# Designing an antibody Fv against a Canibacter metal transporter

The target is the divalent metal cation (Fe/Co/Zn/Cd) transporter from Canibacter.

Target sequence: MTSTSPAGAQPSDNELLQQLEAELLQITNIDRVVRVTLFHIDGETLVVGAKVSLPAELEMRQVSAALTVAERRINRLLPAAKHIFVTPDVYFDDTLTASTSTIVTLSYD

Starting Fv, numbered sequentially along each chain: VH: EVQLQQSGPELVKPGASVKISCKASGYTSTIGFIHWVKQSHGKSLEWVGYTFDRTGYAGYNQKFKSKATLTLDNSSRTAYMELRSLTSEDSAVYYCVRHDKGYSSKSPFYWGQGTTLTVSS VL: DIKMTQSPSSMYASLGERVTITCKASQGIFGSVSWFQQKPGKSPKTLIYRQSKLADGVPSRFSGSGSGQDYSLTISSLEYEDMGIYYCLQDVLIPFTFGAGTKLELK

Predicted complex (target, then binder):
């Protein structure tokens, strides 16, 4: 997806998280990546959630632009993602100092 | 006053590899990126990729993924670009560019002086 | 990939003239555009970042503007030292892409 590969090769979850962190931190007004969550619904549908920290004094249009760029970068890196949700945080909680990922498979039967 | 010093010009034969260095100084931020840019004679600039200071992760322009390897030695604050399987099409001036995330009062982009690579047949 | 279409490719202008150079992106880039000046034999120099912010040491006759897909660099009153090639860059999506350049020459 994001790397040059022979057919079928995929990056590990750790490589993907490093890639996402680097890409998101390049965005103007994103100060930190609080967490990234990947989950699969029924092993088919990839959903990505990302929580990012921005300065509290930004105007809503600046926040909207930063989150939109974040969504587009995630979509470029993970074209298979059906849904991408980027949520803002205006400060960093010290108890969540490390990025984490979670893969969750949901069944609707 | 971020300063970038690149390694000197290179004259190499086709098929060889070359490693260009970019040493950064004049900043204390641990969050930043070193980008690499290729400029062919008479052509526009092409972005090759970057390295991220915190983890050493490298992101690539897909066009250059099979040609370039980008690495970072944080202890010496030196970024490297290795170009392999060189052809005459790789002859260009290569720039490193510092994107300093924690440097808010000045321009976010600082350019190195460039490294001229000549691949002679 | 986001294509940056820069125009004109070259131009002649007189000292004191107002000069405008444009870049059109193939999709919205949210003001994530920088402008660079390159003189012969030198590395590029940052003029404008984030569409309109003036880099340190750059004369106030340079300004940037735009939104959406359409961006411009303006020199309000051309000086002799402003000759060179100007480039725009988008940094919204990898691969980051430059315009093809605008060569600015004196009449």
């Amino acid at each position: 997806m994001t790397s040059t590969s022979p057919a079928g090769a995929q990056p590990s979850d750790n490589e993907l998280l490093q890639q996402l962190e680097a890409e998101l931190l390049q965005i103007t007004n994103i100060d930190r990546v609080v967490r990234v969550t990947l989950f699969h619904i029924d092993g088919e549908t990839l959903v990505v959630g990302a929580k990012v920290s921005l300065p509290a004094e930004l105007e809503m249009r600046q926040v909207s632009a930063a989150l939109t760029v974040a969504e587009r970068r995630i979509n470029r890196l993970l074209p298979a993602a059906k849904h991408i949700f980027v949520t803002p945080d205006v400060y960093f909680d010290d108890t969540l100092t490390a990025s984490t990922s979670t893969i969750v498979t949901l069944s609707y039967d | 006053e971020v300063q970038l010093q690149q390694s000197g010009p290179e004259l190499v034969k086709p098929g060889a590899s070359v490693k260009i260095s970019c040493k950064a100084s004049g900043y204390t931020s641990t969050i930043g990126f070193i980008h690499w840019v290729k400029q062919s004679h008479g052509k526009s600039l092409e972005w090759v990729g970057y390295t991220f200071d915190r983890t050493g992760y490298a992101g690539y322009n897909q066009k250059f993924k099979s040609k370039a390897t980008l690495t970072l030695d944080n202890s010496s604050r030196t970024a490297y670009m290795e170009l392999r399987s060189l052809t005459s099409e790789d002859s260009a001036v290569y720039y490193c560019v510092r994107h300093d995330k924690g440097y808010s009062s000045k321009s976010p982009f600082y350019w190195g002086q460039g490294t001229t690579l000549t691949v002679s047949s | 990939d986001i294509k940056m279409t820069q125009s004109p490719s070259s131009m002649y202008a007189s000292l004191g003239e107002r000069v405008t150079i444009t870049c059109k992106a193939s999709q919205g880039i949210f003001g994530s555009v920088s402008w660079f000046q390159q003189k012969p034999g030198k590395s590029p120099k940052t003029l404008i970042y984030r569409q309109s912010k003036l880099a340190d040491g750059v004369p106030s006759r340079f300004s940037g503007s735009g939104s959406g897909q359409d961006y411009s660099l303006t020199i309000s009153s051309l000086e002799y030292e402003d000759m060179g090639i100007y480039y725009c860059l988008q940094d919204v999506l990898i691969p980051f892409t430059f315009g093809a350049g605008t060569k600015l020459e004196l009449k």

All structures and binding outcomes here are computed, and none has been measured.

## The light-chain CDR3 and its surroundings

Light-chain F96 rests against target R73. Does F96Y help or harm binding?

It helps, in the prediction, and this mutant becomes the running best. Tyrosine keeps the packing and adds hydrogen bonds to target Q26 and R73, so its hydroxyl probably explains the gain.

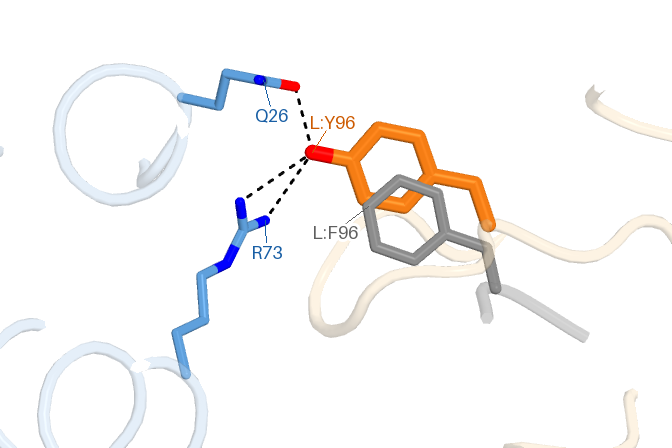
Light-chain F96Y is shown with the old side chain gray, the new one orange, and target Q26 and R73 blue. These views use one predicted model apiece and draw its polar contacts as dashes; a bond that most other predictions lack is treated as absent in the text.

Heavy-chain F33 covers target A22, L25 and Q26. Light-chain S32 grazes target T28, while light-chain V92 touches target V69 and hydrogen-bonds through its backbone to R73. Should we expect heavy-chain F33V + light-chain S32P + V92T to improve the binder?

No, expect a large decline, so the running best stands. P32 meets target T28, but V33 reaches only Q26, and T92 hardly engages. The pose shifts, perhaps partly because valine cannot span what the ring covered.

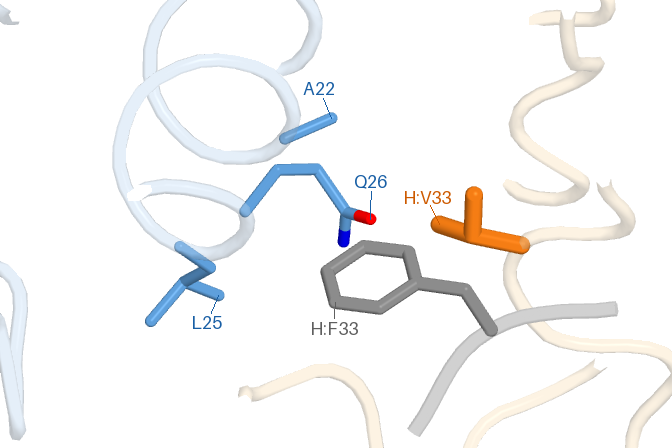
Heavy-chain F33V is shown with target A22, L25 and Q26.

## The CDR1 loops and their partners

Heavy-chain Y103 brushes target D31, and light-chain F30 lies across target A65, T68, V69 and R72. Is heavy-chain Y103R + light-chain F30V harmful or helpful to the complex?

It is predicted to be harmful and is dropped. R103 gains packing on target Y91 and a salt bridge to D93, but V30 retains only A65. Lost coverage of that helix may outweigh the new contacts.

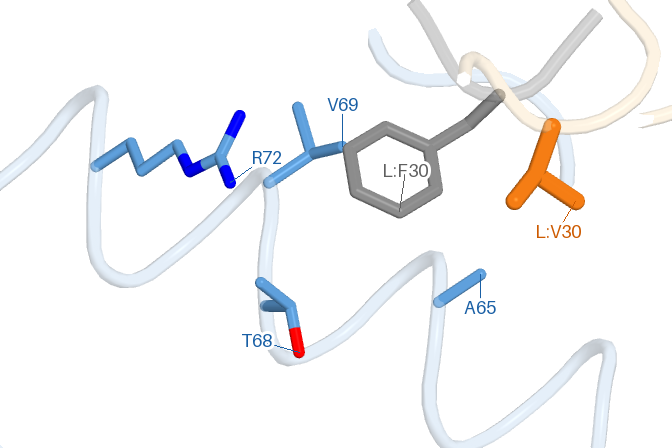
Light-chain F30V is shown with target A65, T68, V69 and R72.

Light-chain F30 still spans that helix, and light-chain P95 skims target R76. Would light-chain F30L + P95L be preferred over the running best?

No, the running best is predicted to bind far better. L30 reaches only target A65, and L95 makes no lasting contact. Removing the ring may cost packing, and removing proline may loosen CDR3.

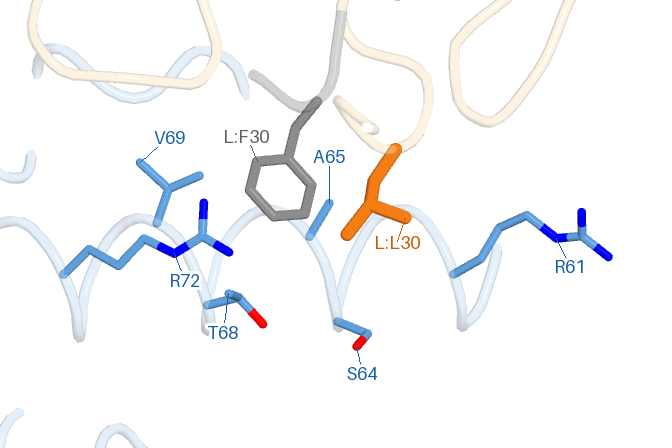
Light-chain F30L is shown with target residues including A65, T68, V69 and R72.

Heavy-chain I31 grazes target L25, and the light-chain G28 backbone hydrogen-bonds to target R72. Does heavy-chain I31V + light-chain G28A help or harm binding?

It greatly harms predicted binding and is discarded. V31 settles against target L25, but the pose moves, and light-chain D1, Q27 and A28 lose their polar links to target R76 or R72. The loop may need glycine's flexibility.

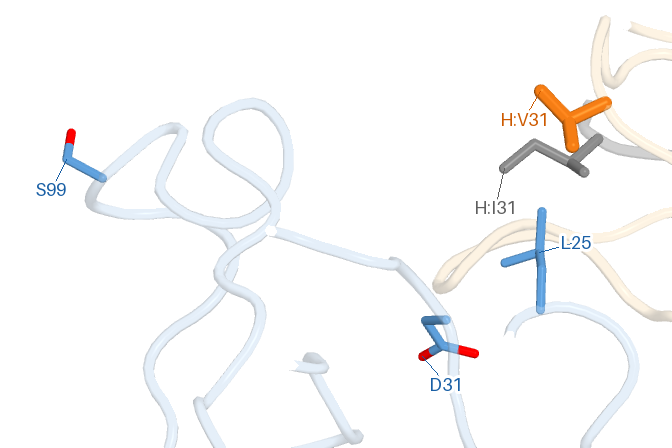
Heavy-chain I31V is shown with target L25, D31 and S99.

## Around the target's two contact helices

Light-chain I94 leans on target E23. If we introduce I94T, should the binder improve?

No, expect no meaningful change, and I94 stays for now. T94 gives up that packing and hydrogen-bonds through its backbone to target R76, as isoleucine does in the starting design. The side chain seems to matter little.

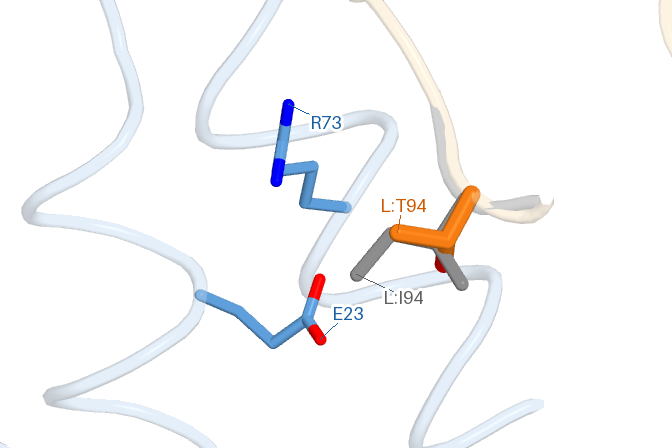
Light-chain I94T is shown with target E23 and R73.

Heavy-chain T30 has no stable contact, F33 covers target A22, L25 and Q26, and Y50 touches target A22 and hydrogen-bonds to E23. Is heavy-chain T30S + F33W + Y50L harmful or helpful?

It is very harmful in the model and is not kept. No reliable pose emerges, so contacts cannot explain why. Tryptophan may be too bulky, and leucine lacks tyrosine's hydroxyl.

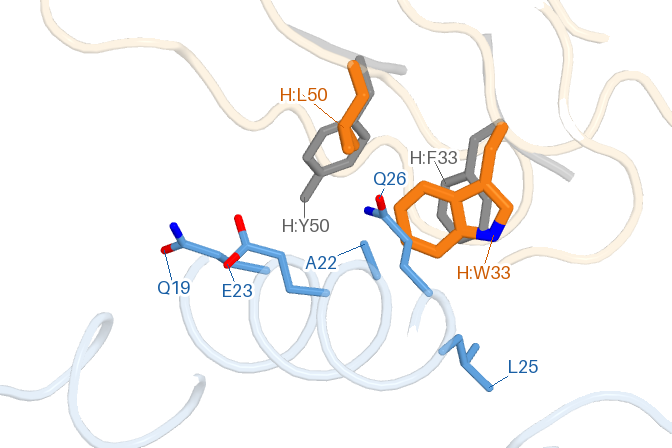
Heavy-chain F33W + Y50L is overlaid on the earlier pose, beside target Q19, A22, E23, L25 and Q26.

Heavy-chain F52 sits on target A22 and L25, while light-chain P95 skims target R76. Would heavy-chain F52E + light-chain P95N be preferred over the running best?

No, the running best is computed to bind far better. The mutant docks differently, with E52 forming a salt bridge to target R76 and N95 making no stable contact. A charge probably suits the nonpolar patch poorly, though losing proline may contribute.

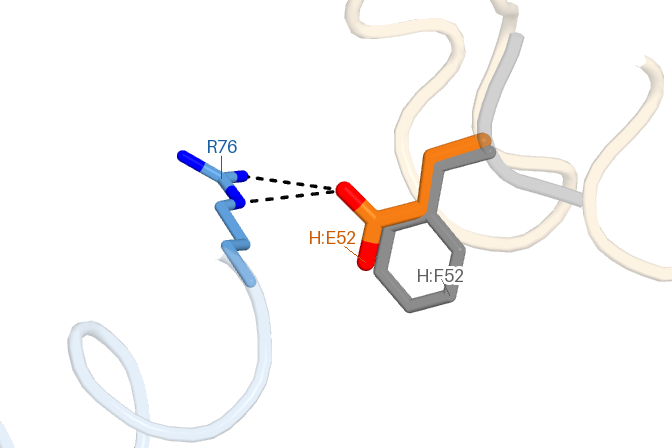
Heavy-chain F52E is shown near target R76, with the old binder overlaid on the new pose.

Heavy-chain S29 has no lasting contact, whereas Y57 touches target Q18 and Q19 and hydrogen-bonds to the latter. Does heavy-chain S29I + Y57D help or harm binding?

It severely harms predicted binding and is dropped. The model cannot place this mutant reliably, leaving the cause open. Aspartate may be unwelcome beside an acidic helix, or isoleucine may disturb CDR1.

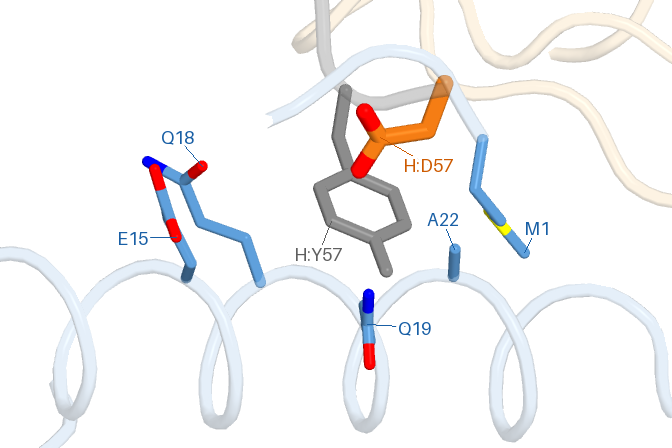
Heavy-chain Y57D is shown with target residues including E15, Q18, Q19 and A22.

Light-chain L93 lies against target R72 and R73. Should we expect L93I to improve the binder?

No, expect a steep decline, so leucine stays. I93 merely brushes target V69, the pose shifts, and light-chain D1 and Q27 lose their links to target R76 and R72. Branching nearer the backbone apparently spoils the fit despite the equal size.

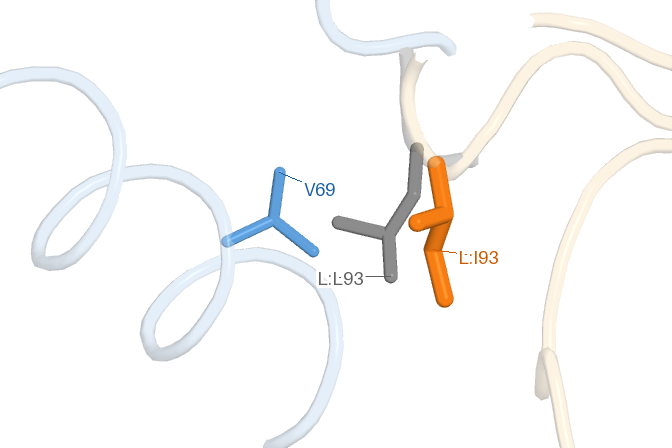
Light-chain L93I is shown near target V69, with the old binder overlaid on the new pose.

## The heavy-chain CDR3 and the rim

Heavy-chain Y103 only grazes target D31, and heavy-chain S104 has no steady partner. Is Y103R + S104G harmful or helpful?

It is predicted to be helpful, and both substitutions join the running best. R103 packs against target D31, hydrogen-bonds to the Y91 backbone and forms a salt bridge with D94. The G104 backbone also hydrogen-bonds to target D31, although heavy-chain K101 loses some backbone partners. Arginine plausibly suits this acidic region while glycine lets the loop settle, but neither is tested alone.

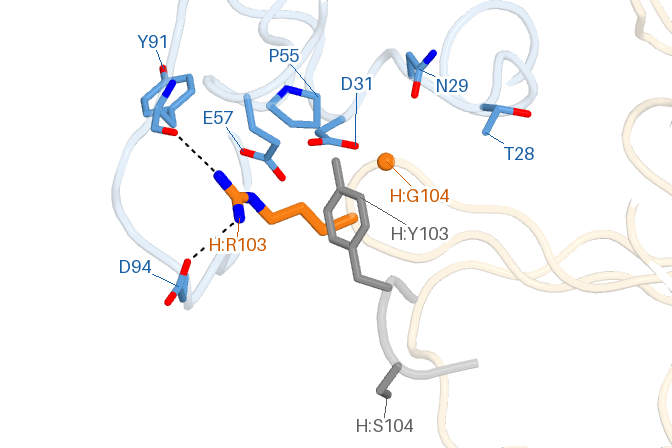
Heavy-chain Y103R + S104G is shown with target residues including D31, Y91 and D94.

Heavy-chain Y57 now rests on target Q19 and A22, while heavy-chain K106 touches target T28 and hydrogen-bonds to the Q26 backbone. Would Y57T + K106Q be preferred over the running best?

No, neither is predicted to bind better, and the running best stays. T57 keeps the same partners, and Q106 both touches and hydrogen-bonds to target T28. Position 57 appears not to need a ring.

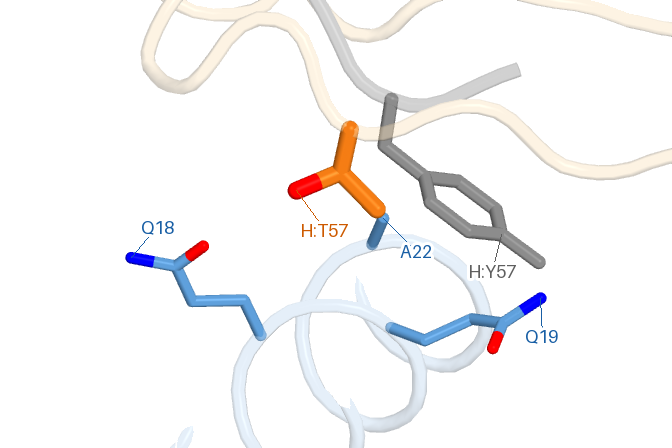
Heavy-chain Y57T is shown with target Q18, Q19 and A22.

## The aromatic contacts of both chains

Heavy-chain F33 still covers target A22, L25 and Q26. Does F33M help or harm binding?

It sharply harms modelled binding and is rejected. There is no dependable pose to inspect, but this lone substitution suggests that a flexible nonpolar chain cannot replace the flat ring.

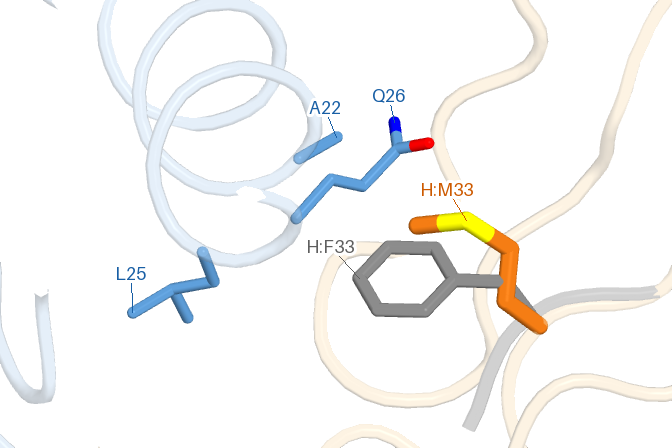
Heavy-chain F33M is overlaid on the earlier pose, beside target A22, L25 and Q26.

Heavy-chain Y57 touches target Q19 and A22. Light-chain F30 spans target A65, T68, V69 and R72, and the light-chain I94 backbone hydrogen-bonds to target R76. Should we expect heavy-chain Y57V + light-chain F30Y + I94T to improve the binder?

Yes, improvement is expected, and all three carry forward. V57 packs against target Q18 and Q19, Y30 covers A65 and V69, and T94 keeps the backbone bond. Heavy-chain F52 regains target L25, but several hydrogen bonds disappear elsewhere, so the contacts do not clearly explain the gain.

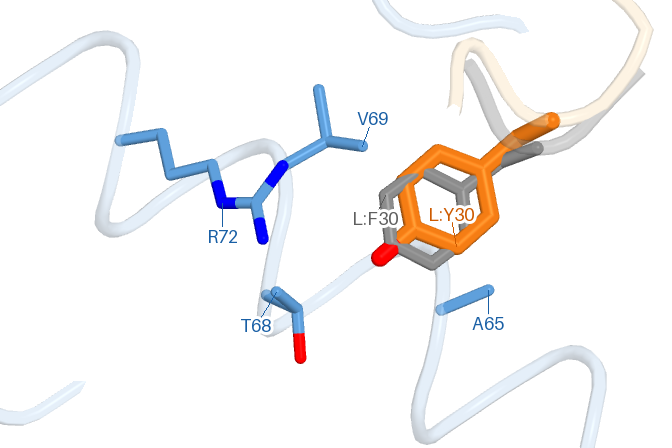
Light-chain F30Y is shown with target A65, T68, V69 and R72.

Heavy-chain T55 touches target Q18, while light-chain Y96 rests on target R73 and hydrogen-bonds to it and Q26. Is heavy-chain T55A + light-chain Y96A harmful or helpful?

It is computed to be harmful and is set aside. A55 still meets target Q18, but A96 loses contact and the pose shifts. The missing tyrosine bridge is the likelier cause.

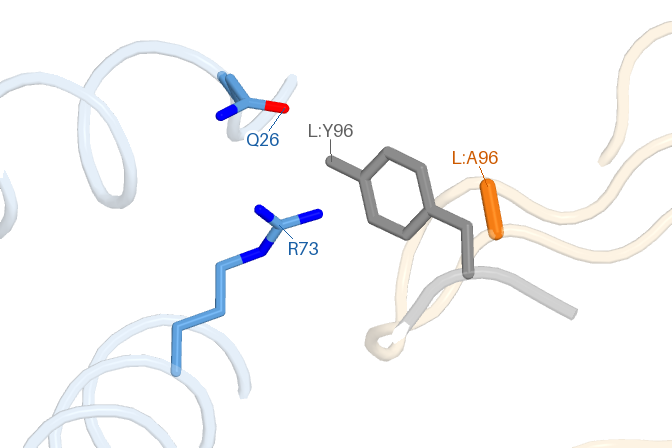
Light-chain Y96A is shown with target Q26 and R73.

Heavy-chain Y50 lies on target A22 and E23, hydrogen-bonding to the latter. Nearby, F52 covers target A22 and L25, and T55 meets Q18. Would heavy-chain Y50H + F52L + T55L be preferred over the running best?

No, the running best is predicted to bind far better. The mutant has no trustworthy pose, so blaming the loss of two large aromatic side chains remains an inference.

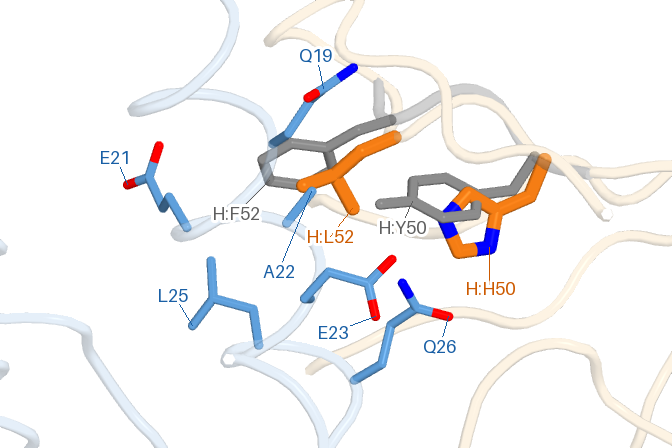
Heavy-chain Y50H + F52L is overlaid on the earlier pose, beside target residues including A22, E23 and L25.

## The whole interface

The overall best carries heavy-chain Y57V + Y103R + S104G and light-chain F30Y + I94T + F96Y, and is predicted to bind far better than the start.

Final sequence: VH: EVQLQQSGPELVKPGASVKISCKASGYTSTIGFIHWVKQSHGKSLEWVGYTFDRTGVAGYNQKFKSKATLTLDNSSRTAYMELRSLTSEDSAVYYCVRHDKGRGSKSPFYWGQGTTLTVSS VL: DIKMTQSPSSMYASLGERVTITCKASQGIYGSVSWFQQKPGKSPKTLIYRQSKLADGVPSRFSGSGSGQDYSLTISSLEYEDMGIYYCLQDVLTPYTFGAGTKLELK

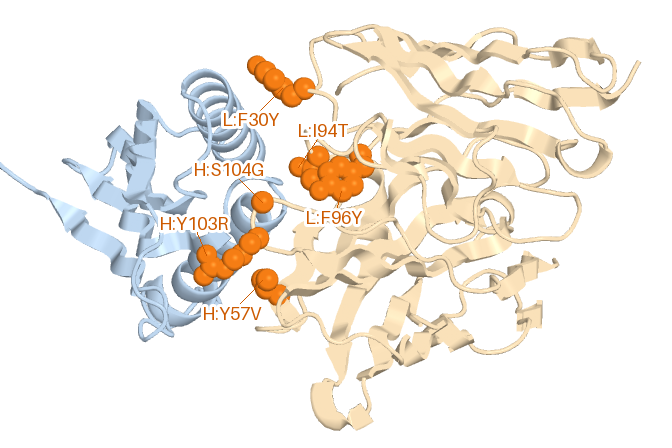
The final complex shows the target in pale blue, the binder in pale orange and the substituted side chains as orange spheres.

The predictions favor aromatic coverage of both target helices: heavy-chain F33, Y50 and F52 around target A22 to Q26, and phenylalanine or tyrosine at light-chain 30 over target A65 and V69. They favor light-chain Y96 bridging target Q26 and R73, and light-chain L93 against target R72 and R73. Heavy-chain R103 and G104, as a pair, suit the acidic region around target D31.

Heavy-chain 57 accepts tyrosine, threonine or valine, and light-chain 94 accepts isoleucine or threonine. The clearest substitutions to avoid are heavy-chain F33M and light-chain L93I. Combined mutants also argue, less directly, against acidic residues at heavy-chain 52 and 57, aliphatic residues at light-chain 30, and replacing light-chain G28 or P95.